Our target was a DUF2383 domain-containing protein from Arenibacter, possibly one domain of it, with this sequence: METDRGIWITRLDDLLCEVISSKEAYSKLSLTEDIPLKRQFFKEQAEQRLDFEQILSDEIIAVKEGGVFKRKKEGACIFDNVAEKVNSTGLTSIEVDRLILQREQDLIRKYQEVLNYENIPDATNAILQSQAEDINDIAQKLILELNLEENNF

The starting design was a 77-residue minibinder: NLRKELKKQKKEILPYIAQKALSYEEYLKKRKKEFREKGISDEEINRFVNYEKRRLRRAIKWAREEYQELKEILKKV

In silico complex, binder last:
Amino acid sequence: METDRGIWITRLDDLLCEVISSKEAYSKLSLTEDIPLKRQFFKEQAEQRLDFEQILSDEIIAVKEGGVFKRKKEGACIFDNVAEKVNSTGLTSIEVDRLILQREQDLIRKYQEVLNYENIPDATNAILQSQAEDINDIAQKLILELNLEENNF
Amino acid sequence: NLRKELKKQKKEILPYIAQKALSYEEYLKKRKKEFREKGISDEEINRFVNYEKRRLRRAIKWAREEYQELKEILKKV
């Protein structure tokens, strides 16, 4: 019935890998974007994901009681190759926004999967919820911008 | 019309960030009360509060950076 002890810790490791992947994607995008407001947006997301990474690392170390933290490098994180896809030619600004929106929505679902575990300490749960809210705020901004583009053309 | 869009973004960004900053203090008070009522330790409560303060500081930093980008764009228009 309740032998999930340790599984949510593994899911935190998975979340950390996803956050690192998104940090790297946004960092690369910020270096190649020529439009000042889009470059600032990418820079802000890279900074946010670095902060998420630091917080998740601290939570994982705390729950492992100071043990050696080992991250498994998986193959296909949600944001893997996003920057390469955007920087290879052919994507319009709208197509980039749609791609990023889809990947952020996928990341929100990953957070919600972890938040569904009952054994997460309350502070950890609240921190993860705040991170998911931050990601959702980005998704809502992208939805608004995409709706404006669709309504004009 | 790029000029109109830049002015619109300036008007929307500053009120949004200001409203979010004002609501954070009430949010923190409510969350701390909820945690204390559940018997959550002061150590856990402080971890959460410190994280939320980092969120607020980051949001304020970004609001200032976005405003400066808009100012530079408007000077060129």

The site was mostly helical. On the target, Pro36, Leu37 and Gln40 lay at one end, followed by an acidic stretch with Glu44, Glu47, Asp51 and Glu59, and alongside ran the segment from Pro121 to Asp134. The binder laid its second helix across this surface.

Every structure and binding effect you will meet here was computed, and none was measured. Each mutant was built from the best design so far, which I will call the reference, and compared with it.

## Leucine at 51

Leucine in place of the binder's Tyr51: predicted binding deteriorated sharply versus the reference. The tyrosine had nestled among the target's Ile55, Ile127, Ser130 and Gln131, whereas the mutant could not be placed reliably on the target. Leucine is hydrophobic, but it is shorter and wholly nonpolar, and perhaps made a poor fit for this partly polar pocket.

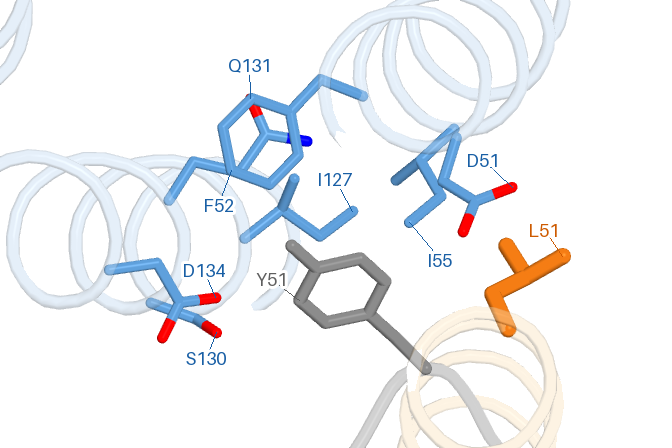
Leucine (orange, the new side chain) in place of Tyr51 (gray, the old), with target residues in blue, including Ile55, Ile127, Ser130 and Gln131. Here and below, any dashes link polar atoms that lie close in one sampled model; the discussion ignores those that don't recur across predictions.

## Tyrosine at 8

Once tyrosine was put in place of the binder's Lys8, the predicted interaction with the target was essentially preserved. Neither side chain, out on the first helix, made lasting contact with the target, which probably explains the indifference. We kept the lysine.

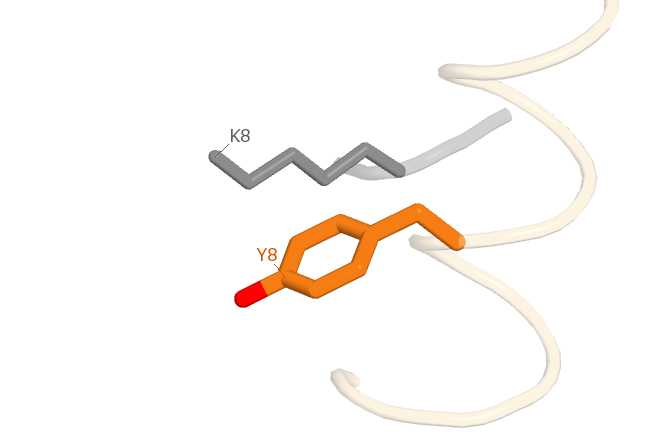
Tyrosine in place of Lys8, with the old binder laid onto the new pose and no target residue near enough to draw.

## Histidine at 55

When histidine stood in place of the binder's Arg55, contact with the target was expected to weaken greatly. The arginine had rested against the target's Ser130 and Asp134, forming salt bridges with Glu133 and Asp134. The mutant had no dependable binding geometry. Histidine, shorter and usually uncharged, presumably could not serve that acidic pair.

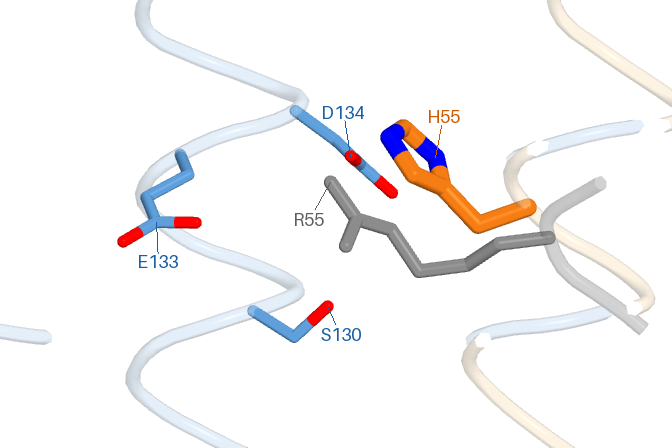
Histidine in place of Arg55, beside the target's Ser130, Glu133 and Asp134.

## Leucine at 73

The next mutant had leucine in place of the binder's Ile73; predicted target binding was about unchanged. Isoleucine had touched the target's Leu37, and leucine reached Pro36 as well. Both suit a hydrophobic patch, but the extra contact brought no clear benefit, so isoleucine stayed.

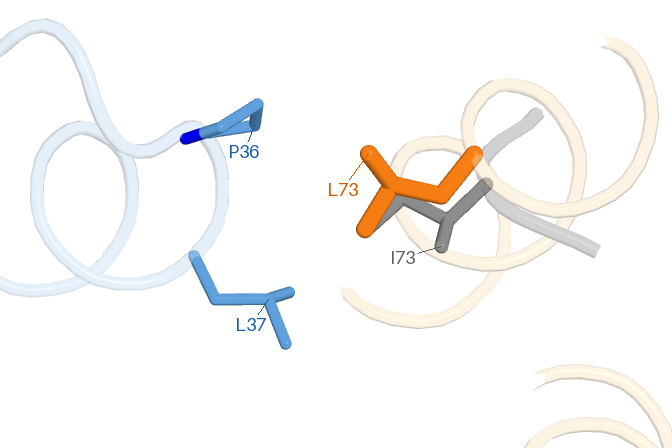
Leucine in place of Ile73, beside the target's Pro36 and Leu37.

## Aspartate at 66

Aspartate in place of the binder's Glu66: predicted binding held steady versus the reference. The glutamate had leaned against the target's Glu44, one negative charge beside another. Aspartate gave up the direct contact but stayed close, so any repulsion probably remained. It was not carried forward.

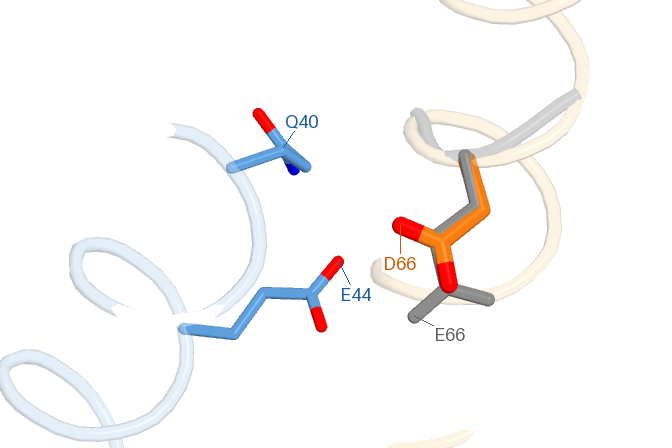
Aspartate in place of Glu66, near the target's Gln40 and Glu44.

## Isoleucine at 55

Once isoleucine was put in place of the binder's Arg55, the predicted interaction was severely undermined. No trustworthy complex emerged. A branched hydrocarbon can offer neither charge nor hydrogen bonds to the target's Glu133 and Asp134, which was the likely difficulty.

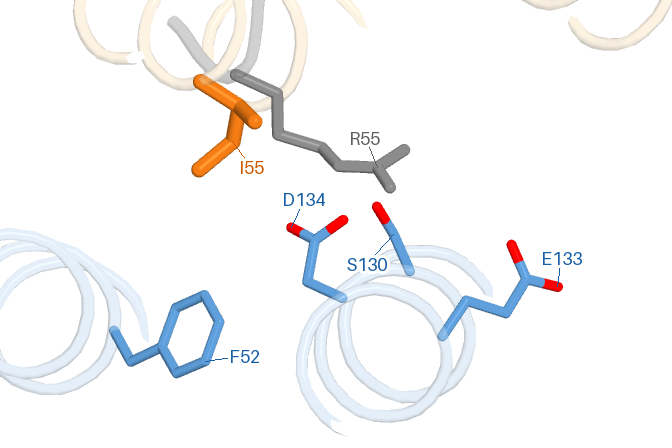
Isoleucine in place of Arg55, with the target's Phe52, Ser130, Glu133 and Asp134.

## Lysine at 44

When lysine stood in place of the binder's Glu44, contact with the target was expected to weaken drastically. The glutamate had sat against the target's Ala123, and the mutant's placement was uncertain. With the target's Asp122 next door, you might have thought a positive charge would help. The contacts did not explain this result.

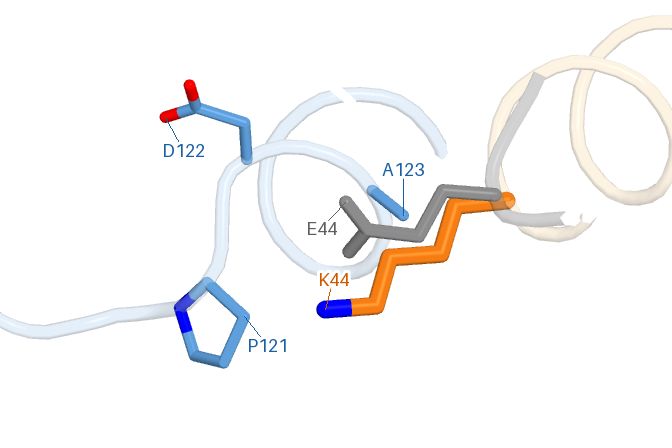
Lysine in place of the binder's Glu44, near the target's Pro121, Asp122 and Ala123.

## Serine at 52

This mutant carried serine in place of the binder's Glu52; predicted target binding was diminished. Glutamate had hydrogen-bonded to the target's Ser130, while serine, apparently too short, made no persistent contact. The binder's Arg55 also lost its salt bridge to the target's Glu133, and the binder's Glu69 left the target's Gln40, so the effect seemed to spread along the helix.

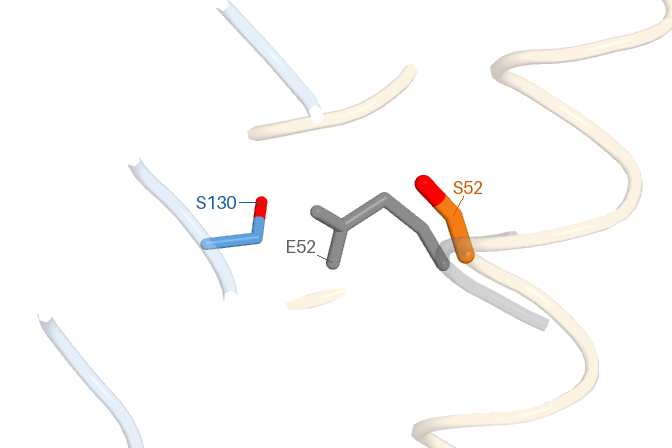
Serine in place of Glu52, opposite the target's Ser130.

## Phenylalanine at 51

Phenylalanine in place of the binder's Tyr51: predicted binding deteriorated steeply versus the reference. The mutant had no credible docking arrangement, although only a hydroxyl had gone. Leucine lacked that group too, so I infer that it mattered near the target's Ser130 and Gln131. The reference showed no steady hydrogen bond from it, however, so the mechanism remained open.

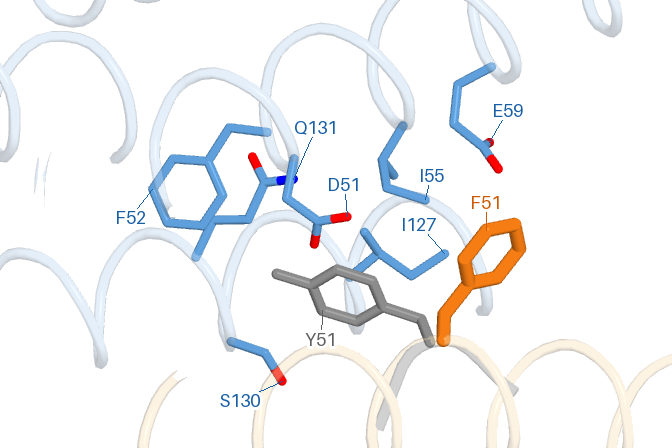
Phenylalanine in place of Tyr51, laid onto the earlier pose among the target's Ile55, Ile127, Ser130 and Gln131.

## Positions 54, 65 and 66

Once the binder had glutamate in place of Arg54 and arginines in place of Glu65 and Glu66, the predicted interaction was badly undermined. Arg54 had formed a salt bridge with the target's Asp51. Glu65 had hydrogen-bonded to the target's Gln40, and both replaced glutamates had lain near target acids. The mutant could not be positioned with any certainty. A new negative charge facing Asp51 was a plausible cause, but three simultaneous reversals left the blame unassigned.

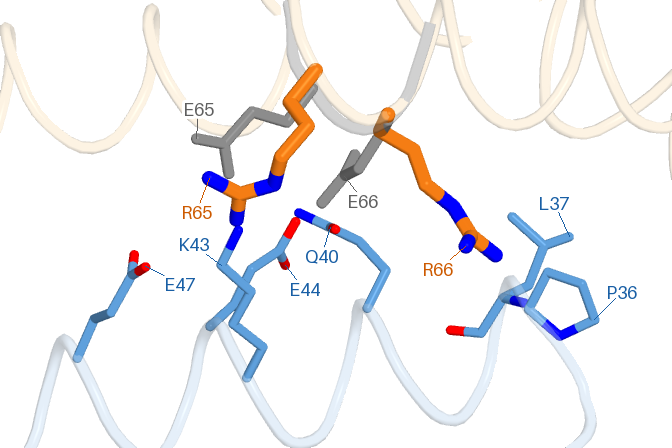
Arginines in place of Glu65 and Glu66, laid onto the earlier pose near the target's Gln40, Lys43, Glu44 and Glu47.

## Valine at 69

When valine stood in place of the binder's Glu69, contact with the target was expected to strengthen. Glutamate had met only the target's Gln40. Valine kept that contact and added Pro36 and Leu37, and the binder's Ile73 now reached Pro36 too. A compact nonpolar group probably suited this hydrophobic patch better than a carboxylate. This mutant became the reference.

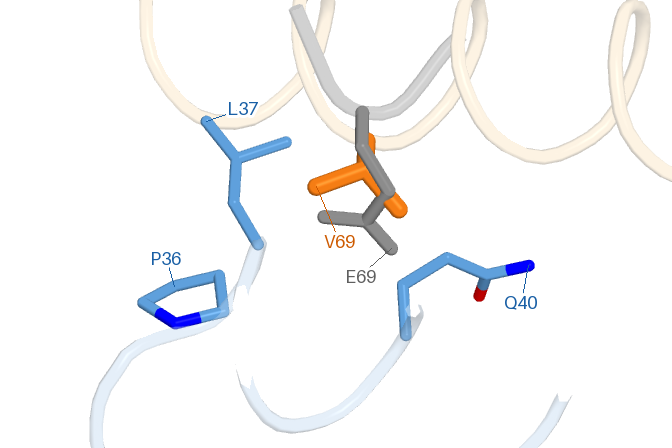
Valine in place of Glu69, against the target's Pro36, Leu37 and Gln40.

## Positions 31, 47 and 66

Here the binder had tyrosines in place of Arg31 and Arg47, and leucine in place of Glu66; predicted target binding was greatly diminished. Arg31 had only grazed the target's Ala126, and Glu66 had faced the target's Glu44. Arg47 had made a salt bridge to the target's Glu59 and a hydrogen bond to Thr124. No convincing complex was found. I suspect the loss of Arg47, though no mutant tested that alone.

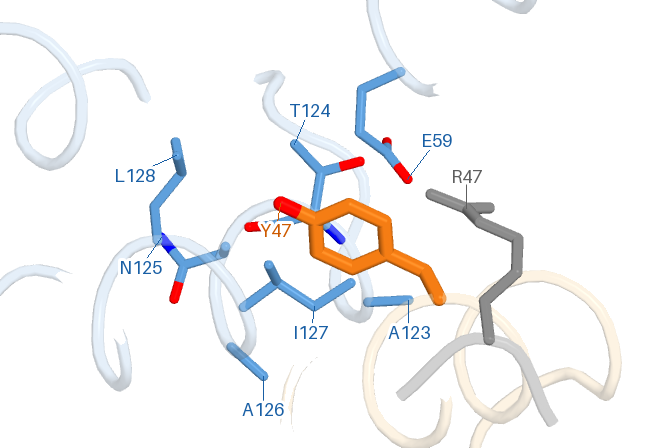
Tyrosine in place of Arg47, laid onto the earlier pose near the target's Glu59, Thr124 and Ile127.

## Arginine at 44

Arginine in place of the binder's Glu44: predicted binding deteriorated heavily versus the reference. As with lysine, the glutamate's contact with the target's Ala123 gave way to an ill-defined complex. Long, positive side chains seemed unwelcome here, for reasons the contacts did not reveal.

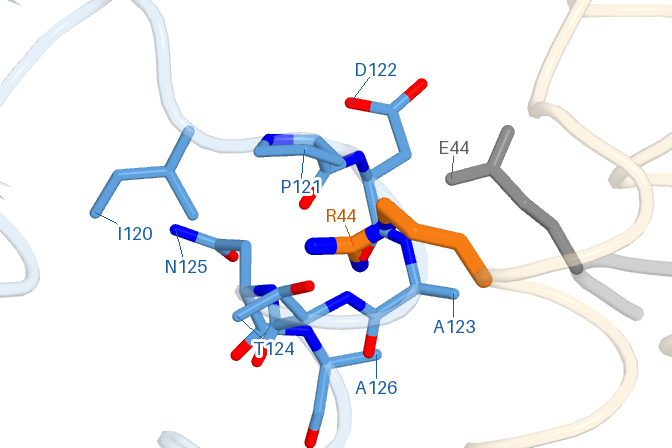
Arginine in place of the binder's Glu44, laid onto the earlier pose by the target's Asp122, Ala123 and Thr124.

## Serine at 55

Once serine was put in place of the binder's Arg55, the predicted interaction was undermined. In this reference, arginine had hydrogen-bonded to the target's Ser130 and paired with Asp134. Serine kept only a hydrogen bond to Asp134. Elsewhere, the binder's Phe35 reached the target's Ala126, and the binder's Tyr51 engaged the target's Phe52 and Asp134, while the binder's Ile73 slipped off the target's Pro36. The gains apparently could not make up for the missing charge and reach.

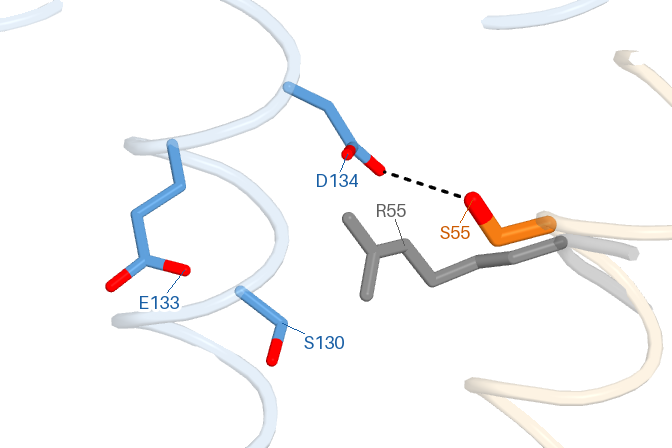
Serine in place of Arg55, beside the target's Ser130, Glu133 and Asp134.

## Positions 24, 62 and 66

When the binder had phenylalanine in place of Tyr24, glutamine in place of Trp62 and arginine in place of Glu66, contact with the target was expected to strengthen. Position 24 had no regular target contact before or after. Glutamine retained tryptophan's contact with the target's Glu44 and its hydrogen bond to Glu47, let go of Gln48, and added a hydrogen bond to the Glu44 backbone. Arg66 turned a pairing of like charges into a salt bridge with that same target glutamate. The binder's Arg54 also drew against the target's Asp51 and Gln54.

The new chemistry made sense for an acidic surface, but no single substitution could claim the credit, and Arg66 had also appeared in a mutant that fared much worse. All three entered the reference.

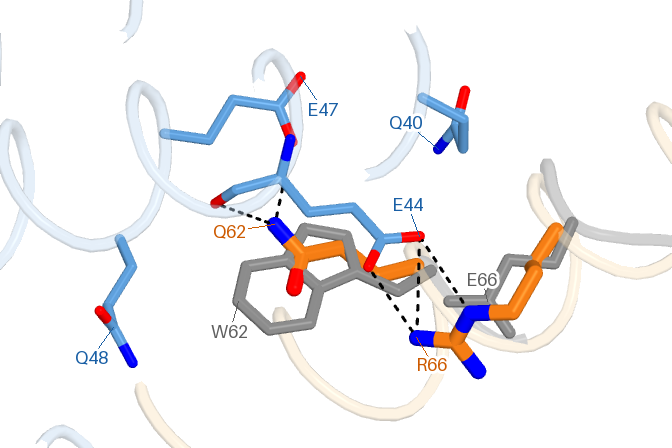
Glutamine in place of Trp62 and arginine in place of Glu66, facing the target's Gln40, Glu44, Glu47 and Gln48.

## Positions 31, 48 and 55

This mutant had glutamine in place of the binder's Arg31, tyrosine in place of Phe48 and lysine in place of Arg55; predicted target binding was diminished. Glutamine lost a faint touch on the target's Ala126, while tyrosine held Ala126 and added Ile127. Lysine bonded to the target's Ser130 and Asp134 but dropped arginine's salt bridge to Glu133. This comparison alone could not separate their effects.

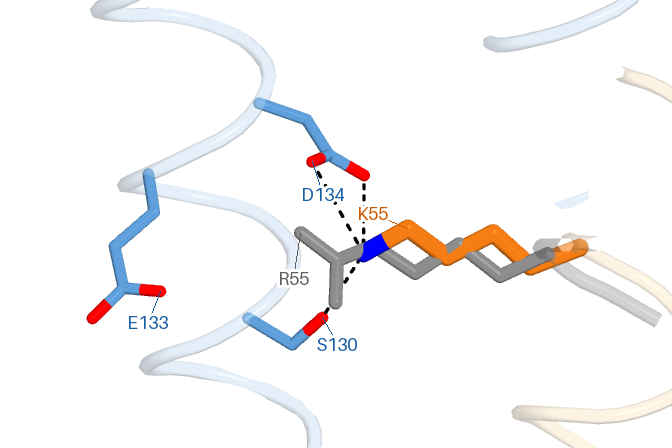
Lysine in place of Arg55 in the triple mutant, with the target's Ser130, Glu133 and Asp134.

## Lysine at 55

Lysine in place of the binder's Arg55, by itself: predicted binding deteriorated versus the reference. Again the salt bridge to the target's Asp134 survived and the one to Glu133 vanished, so this substitution could have accounted for the previous result. Charge alone was evidently insufficient. Arginine's broad guanidinium group can span neighbouring acids, and that may be why it outdid all its replacements.

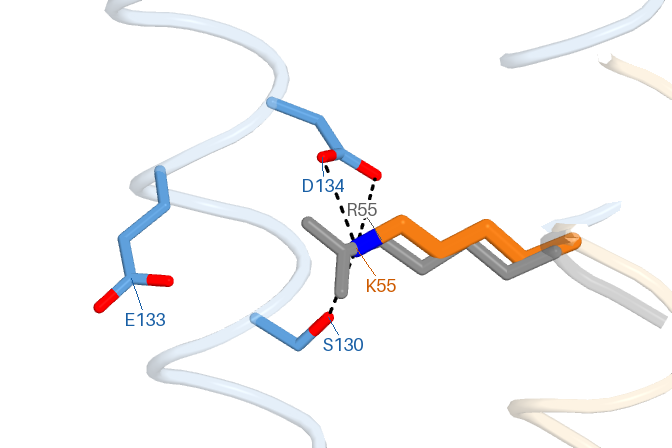
Lysine alone in place of Arg55, with the target's Ser130, Glu133 and Asp134.

## Methionine at 73

Once methionine was put in place of the binder's Ile73, the predicted interaction was strengthened. Both residues lay against the target's Pro36 and Leu37, and the binder's Arg54 actually eased away from the target's Gln54, so the contacts did not explain the gain. Perhaps a longer, unbranched chain fitted the patch in a way that isoleucine and leucine could not. Methionine joined the reference.

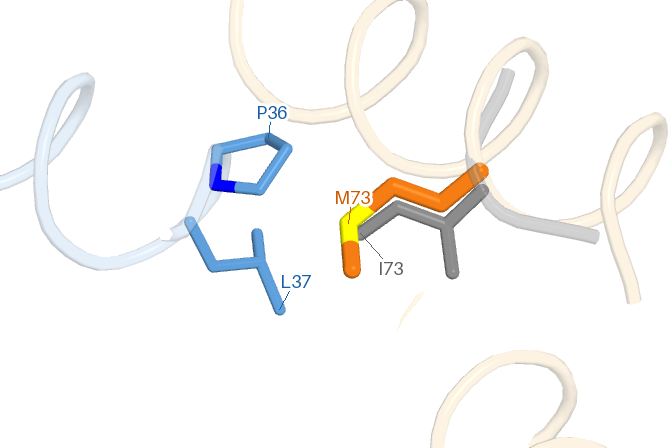
Methionine in place of Ile73, against the target's Pro36 and Leu37.

## Positions 40, 48 and 59

When the binder had threonine in place of Ile40, tyrosine in place of Phe48 and glutamate in place of Ala59, contact with the target was expected to persist about unchanged. Threonine, in the loop, added a hydrogen bond to the existing contact with the target's Asp122, and tyrosine stayed on Ala126. The binder's Glu44 gained hydrogen bonds to the target backbone at Asp122 and Ala123. However, the new glutamate put a negative charge near the target's Asp134, where alanine had made no contact, and the binder's Glu52 and Arg55 both released the target's Ser130. Gains and losses may have cancelled, and none of these substitutions was kept.

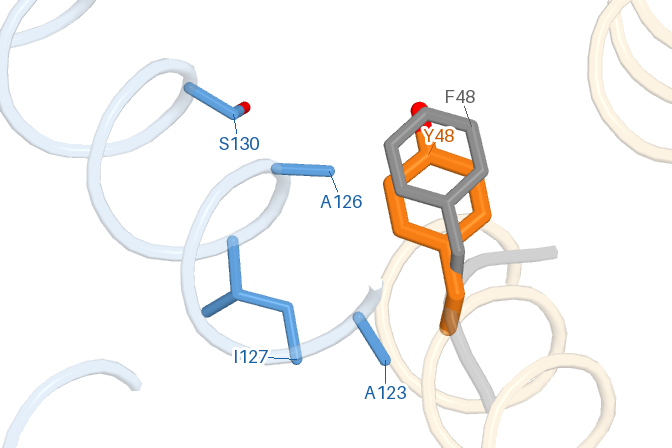
Tyrosine in place of Phe48, near the target's Ala123, Ala126, Ile127 and Ser130.

## What the target wanted

The best design overall was the Met73 mutant, which also carried Phe24, Gln62, Arg66 and Val69. Its modelled interface was well defined, and it was predicted to bind far better than the starting design.

Here is its sequence: NLRKELKKQKKEILPYIAQKALSFEEYLKKRKKEFREKGISDEEINRFVNYEKRRLRRAIKQARERYQVLKEMLKKV

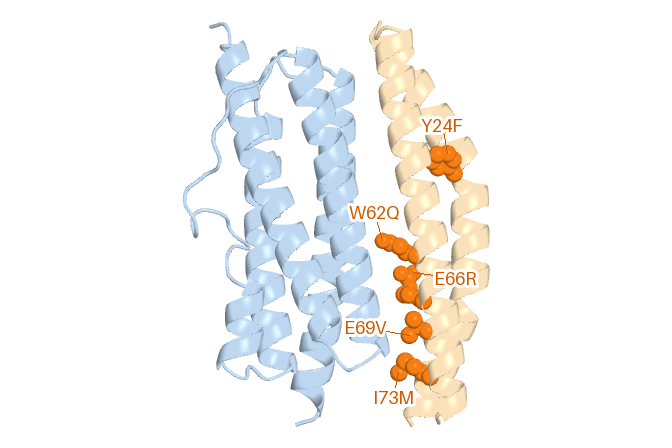
The whole final complex, with the target pale blue, the binder pale orange and the side chains that differ from the start as orange spheres.

So what did the predictions favor? At the centre, they favored keeping the binder's Tyr51, hydroxyl included, in the pocket formed by the target's Ile55, Ile127, Ser130 and Gln131. They favored arginine at binder position 55, facing the target's Glu133 and Asp134, and a glutamate at binder position 52 to reach the target's Ser130.

Along the acidic stretch, they favored positive and hydrogen-bonding side chains. The binder's Arg47, Arg54, Arg58 and Lys61 all formed salt bridges, although none was tested singly, and its Gln62 and Arg66 came as part of a group. Over the target's Pro36 and Leu37, the preference was for nonpolar residues, with valine at binder position 69 and methionine at 73 flanking Leu70.

The predictions argued against trimming Tyr51, shortening Glu52 or exchanging Arg55, even for lysine. They also warned against adding positive charge indiscriminately: acidic as this site was, both lysine and arginine at binder position 44 fared far worse than glutamate.